How does an antibody grip a flexible-looking run of acidic and polar residues, with few large hydrophobic side chains to bury and water competing for every hydrogen bond? That is the problem posed by the N-terminal loop of this HTH gntR-type domain-containing protein from Actinomycetes, which forms the site together with nearby helices and another loop. All structures and binding outcomes here are computer predictions, not measurements.

The target is: MDIDIDPDSSTAPFDQLRLQIIEQVRSGQLIAGTKIPTVRALAVEVGLAPNTVAKAYRELGEQGVIETRGKQGTFIASGGDPIRAGAEKAATGYVHELRKLGVSDEEILGFVQSALRGAE

The starting antibody Fv is: VH: QVQLVQSGGGVVQPRRSLRLSCAASGFGEPYLRDHWVRQAPGKGLEWVAVIRYDGSKKYYADSVKGRFTVSRDNSKNTLYLQMNSLRAEDTSVYYCARYSFYYDPVTGKDILSITWGQGTLVTVSS VL: QPVLTQPPSASGSPGQRVTISCSGSSSNLGRVSVNWYQQLPGTAPKLLIYSNNKRASGVPDRFSGSKSGTSASLAISGLQSEDEAVYYCAARASSTIYPRVFGGGTKLTVL

In silico complex, binder last:
Amino acid sequence: MDIDIDPDSSTAPFDQLRLQIIEQVRSGQLIAGTKIPTVRALAVEVGLAPNTVAKAYRELGEQGVIETRGKQGTFIASGGDPIRAGAEKAATGYVHELRKLGVSDEEILGFVQSALRGAE
Amino acid sequence: QVQLVQSGGGVVQPRRSLRLSCAASGFGEPYLRDHWVRQAPGKGLEWVAVIRYDGSKKYYADSVKGRFTVSRDNSKNTLYLQMNSLRAEDTSVYYCARYSFYYDPVTGKDILSITWGQGTLVTVSS
Amino acid sequence: QPVLTQPPSASGSPGQRVTISCSGSSSNLGRVSVNWYQQLPGTAPKLLIYSNNKRASGVPDRFSGSKSGTSASLAISGLQSEDEAVYYCAARASSTIYPRVFGGGTKLTVL
């Protein structure tokens, strides 16, 4: 795994690690079913504390990018695009909550467009 | 807990060579980069070189590129700066510095830590 | 190319607040984080502030940093005699490589 943590970035080290793993999954450098190092092993490989790596792995698991297979270890999630699955879950949650508030489908789309412009 | 102890400085004639050493004690904890930074007498700090903890990436200031080489020996926990073709403008106190993050369990955040060596004077004069 | 410009000196009385400025170009301070270092006479530098405004371990909360646009500032409140030192701002020279650039340093005198 090719990870390079920048001590001069304003992005926290665990987030840098998480985003670089995501990019390697998207680029095909890390394919589904690939076994990834343990928290302790990766901590040594990237120059970070084990708790920092554990935090990154926890968030990657919640996003569907990695999965634990018990005693066998931790793997890049199998099946479809795990980034797409996480995005679909977030979008479904967003639509569900706004419909409960009585927001129309057109406004639901409009709020996403406004958020994208503001995030620039 | 990590301490960097420097050695290898001195007075040397132009166009000669010198090797600086920077020995880490307590080395074994994760870290990211080792840097060399120099300070000419009465002047400010100038970055010189950097090496990634695994030796895979090395970068140099333009003023020393091609003349200086940074290296590491993990079995001795020691960082080196090989200085060849020395010039009068290389006269400086040379510092090594180690960049690492440690995890603060109270705040749950990573904190940047930079450990500096004590400095080594190199004087280049005829 | 990047130059970080600091005033050569600053002064203050014990208990006062002093600020030290660091001006860069749009290519450096506009794009990368700033660190601040304290250098006592005859000693190695010590990290005070990283990532613009985060204090290093053991640094008192009377030291604070900020950055806006191409300018950064170190503030020292409750000035004490042991704060007499040279202060350097520093930043990475580029977003894509490891080289660093330092400001010229500001000598702080405590009256």

Numbering runs sequentially along each chain. Each mutant is made from, and compared with, the best design so far, called the incumbent.

Suppose VH Ile114Val + VL Thr96Asn are introduced, where neither original residue, in CDR-H3 and CDR-L3 respectively, steadily touches the target. What happens to predicted binding? It improves, and this mutant becomes the incumbent. Neither new residue makes steady contact either, so the contacts do not explain the gain.

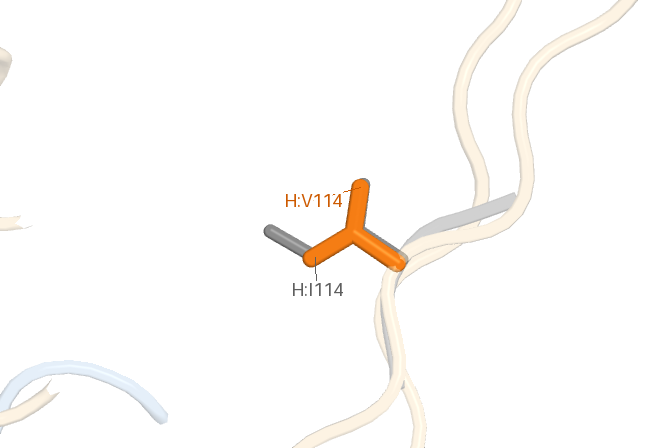
VH Ile114Val, with no target residue close enough to draw; close-ups show old side chains in gray, new ones in orange and target residues in blue. Dashes in these pictures mark polar contacts in a single prediction; only those that persist from model to model count as bonds in the text.

In CDR-H3, Gly108 grazes target Lys55, while Asp110 packs against target Pro13 and Thr52 and hydrogen-bonds to the latter. Is predicted binding preserved, improved or reduced by VH Gly108Ser + Asp110Asn? It is greatly reduced, and no reliable binding arrangement emerges. Asparagine may be a poorer partner for Thr52, or the loop may need glycine's flexibility; the pair cannot tell us which.

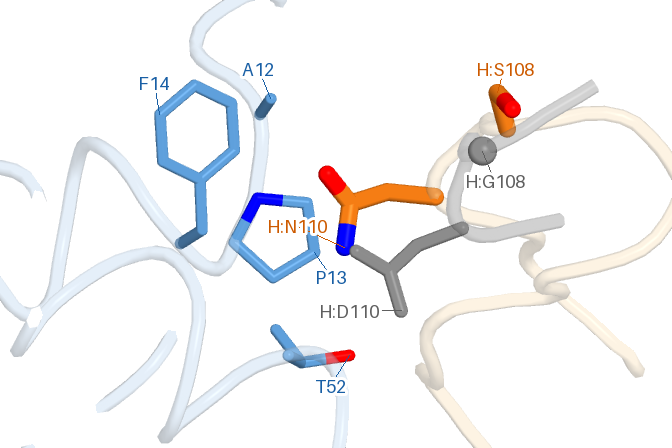
VH Gly108Ser + Asp110Asn laid onto the earlier pose, with target Ala12, Pro13, Phe14 and Thr52.

In CDR-L1, Arg31 has no steady contact and Ser33 hydrogen-bonds to the backbone of target Asp8. With VL Arg31Lys + Ser33Asn, is the binder expected to hold on more firmly? Yes, and both replacements are carried forward. Asn33 keeps the backbone bond and also bonds to target Ser10, while VH Tyr53 gains packing on target Gly47. The amide's longer reach is a plausible cause, though Lys31, still without steady contact, may contribute.

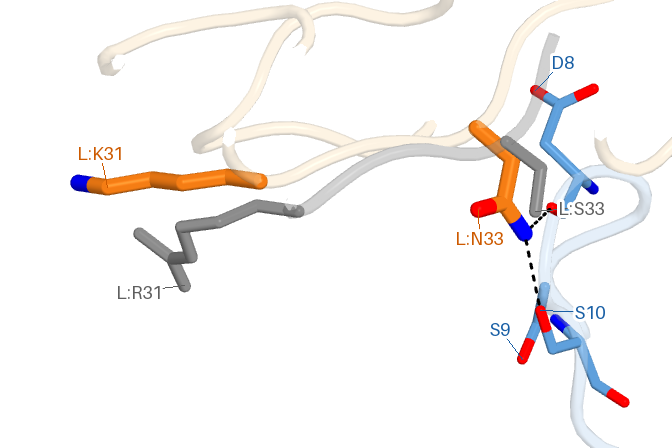
VL Arg31Lys + Ser33Asn, with target Asp8, Ser9 and Ser10.

What would you expect VH Gly108Lys + VL Ile97Asn to do, given that the glycine brushes target Lys55 and the CDR-L3 isoleucine packs on target Asp4 and Asp6? Predicted binding weakens sharply, leaving no trustworthy pose. Lost nonpolar packing could be responsible, as could any side chain at VH 108, since serine there also featured in a large loss.

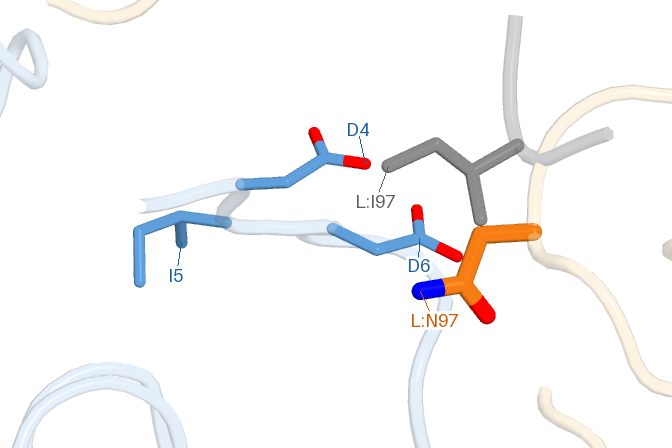
VL Ile97Asn, with target Asp4, Ile5 and Asp6.

Pro30 in CDR-H1 rests on target Gly47 and Leu48, and Asp110 still meets target Pro13 and Thr52. Does VH Pro30Glu + Asp110Tyr bring a predicted gain of affinity? No, it brings a large loss, and the complex cannot be placed with confidence. Glutamate probably suits a nonpolar contact on an acidic target poorly, and tyrosine replaces a compact carboxylate with a bulky ring. Either could be at fault.

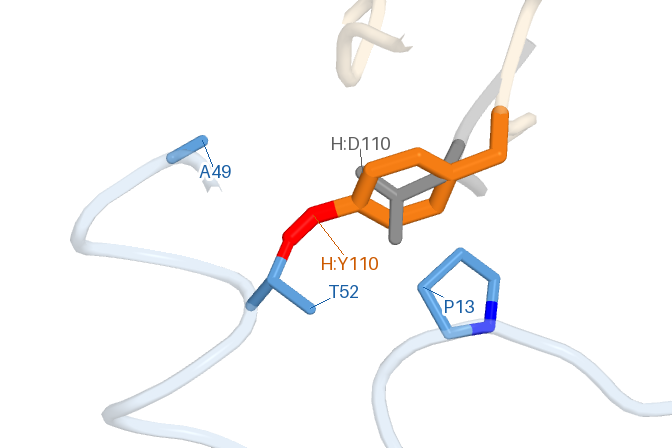
VH Asp110Tyr, with target Pro13, Ala49 and Thr52.

Suppose VL Asn33Ala + Arg100Asp are introduced, where the asparagine bonds to target Ser10 and the Asp8 backbone, and the CDR-L3 arginine forms a salt bridge with Asp8. What happens to modelled binding? It weakens greatly, with no dependable pose. Alanine has no side-chain hydrogen bonds to offer, and aspartate likely turns attraction to Asp8 into repulsion.

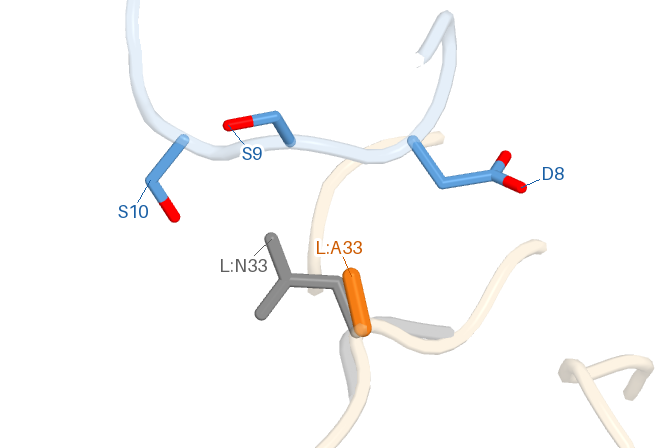
VL Asn33Ala laid onto the earlier pose, with target Asp8, Ser9 and Ser10.

Asn35 in CDR-L1 hydrogen-bonds to target Asp8. Is predicted binding preserved, improved or reduced by VL Asn35Arg? It is reduced, even though Arg35 packs on Asp8 and forms a salt bridge with it. Elsewhere, VH Pro30, Arg52 and Phe101 gain contacts with target Val44, Asp2 and Leu48, respectively. However, VH Arg33 loses its packing on target Pro7, and VH Tyr53 loses target Gly47 and its bond to the Val46 backbone. The long arginine seems to shift the fit, beside an aspartate already paired with VL Arg100.

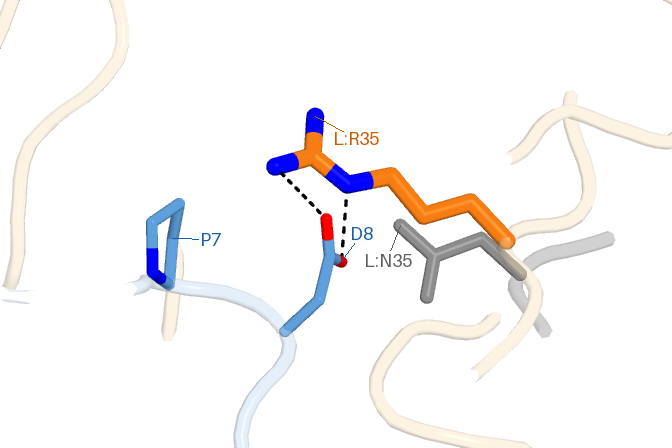
VL Asn35Arg, with target Pro7 and Asp8.

With VL Asn33Gly + Arg100Asp, which alter the same partners of target Asp8 and Ser10, is the binder expected to hold on more firmly? No, far less firmly, and the pose is again unresolved. The charge reversal shared with the alanine mutant is a natural suspect, but both mutants also remove the Asn33 amide, so neither isolates the cause.

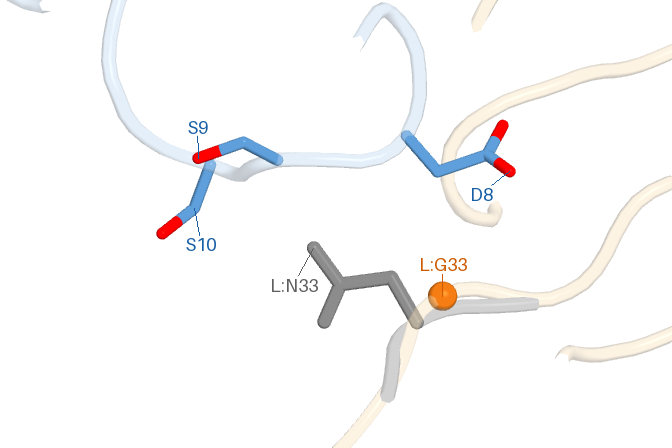
VL Asn33Gly, with target Asp8, Ser9 and Ser10.

What would you expect of VH Asp110Phe + VL Ser51His, replacing the partner of target Pro13 and Thr52 and a CDR-L2 serine bonded to the backbone of target Ser9? Predicted binding falls steeply. Phe110 packs on target Pro13, Phe14 and Thr52, and His51 packs on target Asp8 and Ser9 while bonding to the Pro7 and Ser9 backbones. Yet the hydrogen bond to Thr52 disappears, as does VH Tyr103's packing on target Asn51. The added bulk apparently cannot repay those losses, though either replacement could be to blame.

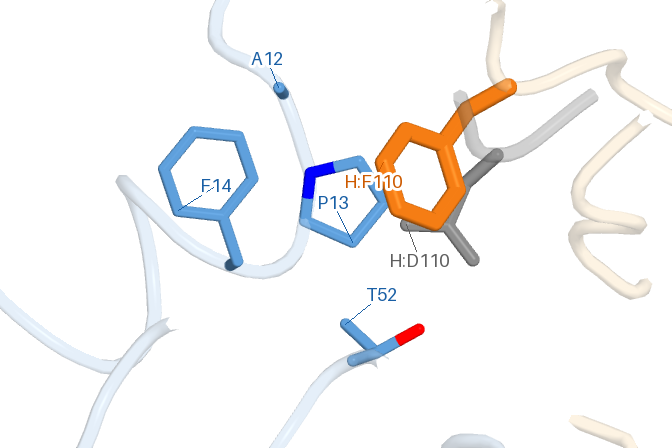
VH Asp110Phe, with target Ala12, Pro13, Phe14 and Thr52.

Tyr53 in CDR-H2 packs on target Glu45, Val46 and Gly47 at the end of a helix, bonding to the Glu45 and Val46 backbones. Does VH Tyr53His bring a predicted gain of affinity? Yes, and it becomes the incumbent. His53 keeps the packing and the Glu45 bond but gives up the Val46 bond. VH Arg52 now also bonds to the Glu45 backbone and VH Phe101 packs on target Leu48, although VH Arg33 leaves target Pro7. The smaller polar ring probably lets its neighbor settle against the helix end.

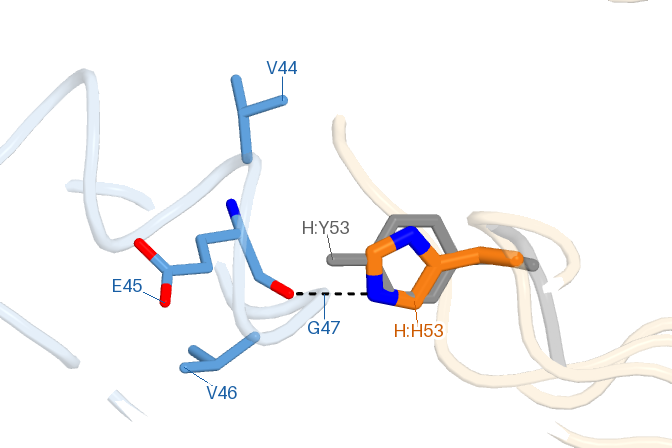
VH Tyr53His, with target Val44, Glu45, Val46 and Gly47.

Suppose VH Tyr31Lys + VL Tyr98Lys are introduced, where the first tyrosine, in CDR-H1, grazes target Gly47 and the second, in CDR-L3, packs on and hydrogen-bonds to target Asp4. What happens to predicted binding? It weakens greatly. Lys31 still only brushes Gly47, and Lys98 makes no steady contact. VH Arg33 gains a salt bridge to Asp4 and packing on target Pro7, but VL Ile97 loses Asp4, VH Arg52 its bond to target Glu45, and VH His53 its packing there. Positive charge seems a poor substitute for a well-placed ring, although Lys31 may share the blame.

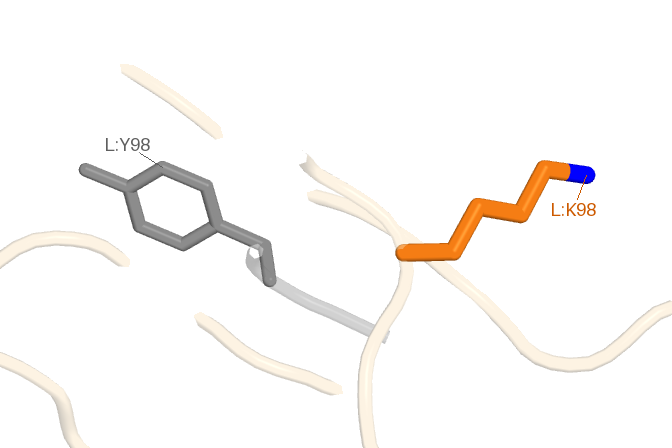
VL Tyr98Lys, with the old binder laid onto the new pose and no target residue close enough to draw.

VH His53 lies against target Glu45, Val46 and Gly47 and bonds to the Glu45 backbone. Is modelled binding preserved, improved or reduced by VH His53Ile? It is reduced. Ile53 only skims target Val44 and Glu45, and VH Arg52 trades its Glu45 bond for a salt bridge with target Asp2. Tyrosine and histidine both offer a flat ring and a hydrogen-bond donor, and branched isoleucine probably suffers for having neither.

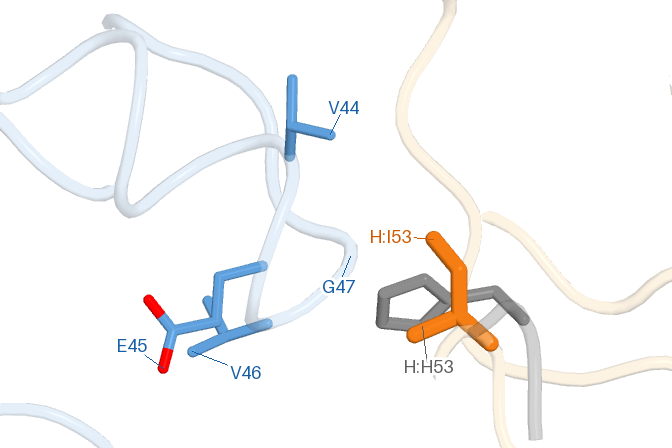
VH His53Ile, with target Val44, Glu45, Val46 and Gly47.

Arg52 in CDR-H2 forms a salt bridge with target Asp4 and bonds to the target's Ile3 and Glu45 backbones, while Asp110 holds target Pro13 and Thr52. With VH Arg52Asn + Asp110Ile, is the binder expected to hold on more firmly? No, far less firmly, and no credible pose remains. Asparagine lacks arginine's charge and reach, and isoleucine cannot hydrogen-bond to Thr52, so both may contribute.

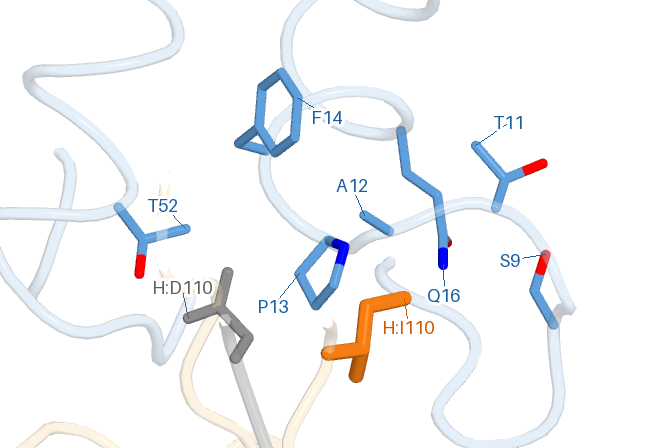
VH Asp110Ile laid onto the earlier pose, with target residues including Pro13, Phe14 and Thr52.

Leu112 in CDR-H3 packs on target Pro7. What would you expect VH Leu112Ile to do? Predicted binding barely changes, and the incumbent stays. Ile112 also packs on Pro7, suggesting that either branching pattern supplies enough nonpolar surface.

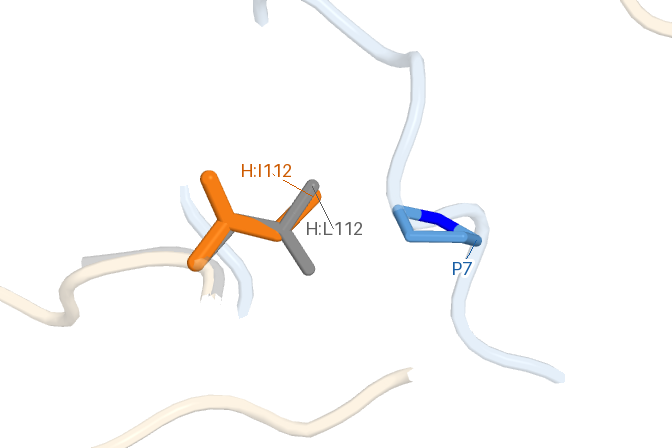
VH Leu112Ile, with target Pro7.

The best design overall carries VH Tyr53His + Ile114Val and VL Arg31Lys + Ser33Asn + Thr96Asn. It is predicted to bind far better than the starting design, with a confidently modelled interface.

Its sequence is: VH: QVQLVQSGGGVVQPRRSLRLSCAASGFGEPYLRDHWVRQAPGKGLEWVAVIRHDGSKKYYADSVKGRFTVSRDNSKNTLYLQMNSLRAEDTSVYYCARYSFYYDPVTGKDILSVTWGQGTLVTVSS VL: QPVLTQPPSASGSPGQRVTISCSGSSSNLGKVNVNWYQQLPGTAPKLLIYSNNKRASGVPDRFSGSKSGTSASLAISGLQSEDEAVYYCAARASSNIYPRVFGGGTKLTVL

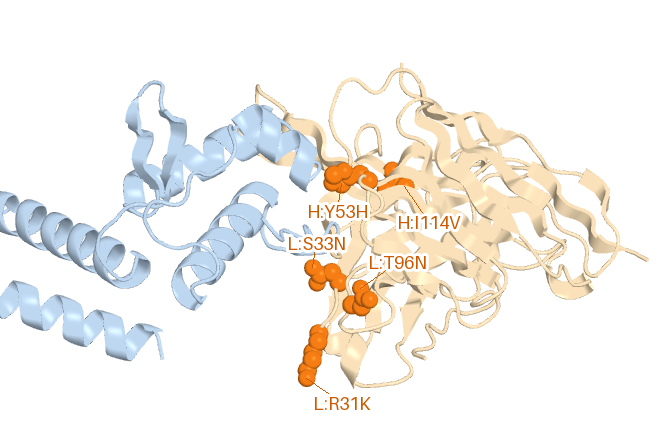
The final complex, with the target pale blue, the binder pale orange and side chains that differ from the start as orange spheres.

The predictions favor meeting the target's acidic loop with precisely placed partners: VH Arg52 and Lys57 and VL Tyr98 at Asp4, VL Arg92 at Asp6, and VL Arg100 and Asn35 at Asp8. Small polar side chains, VL Asn33 and Ser51, bond along target Asp8 to Ser10. Nonpolar packing comes from VL Ile97 on target Asp4 and Asp6, and from VH Leu32, Tyr99, Phe101 and leucine or isoleucine at 112 around target Pro7. At the helix end near target Glu45 and Gly47, the predictions favor a compact hydrogen-bonding ring at VH 53, with VH Pro30 packed nearby.

They also favor keeping VH Asp110 against target Thr52 and VH Gly108, whose backbone bonds to target Lys55 in the final design, although both were only ever replaced alongside another residue. What they discourage is acid facing the target's aspartates, bulk at the cost of a well-placed hydrogen bond, and positive charge added where a neutral residue already fits.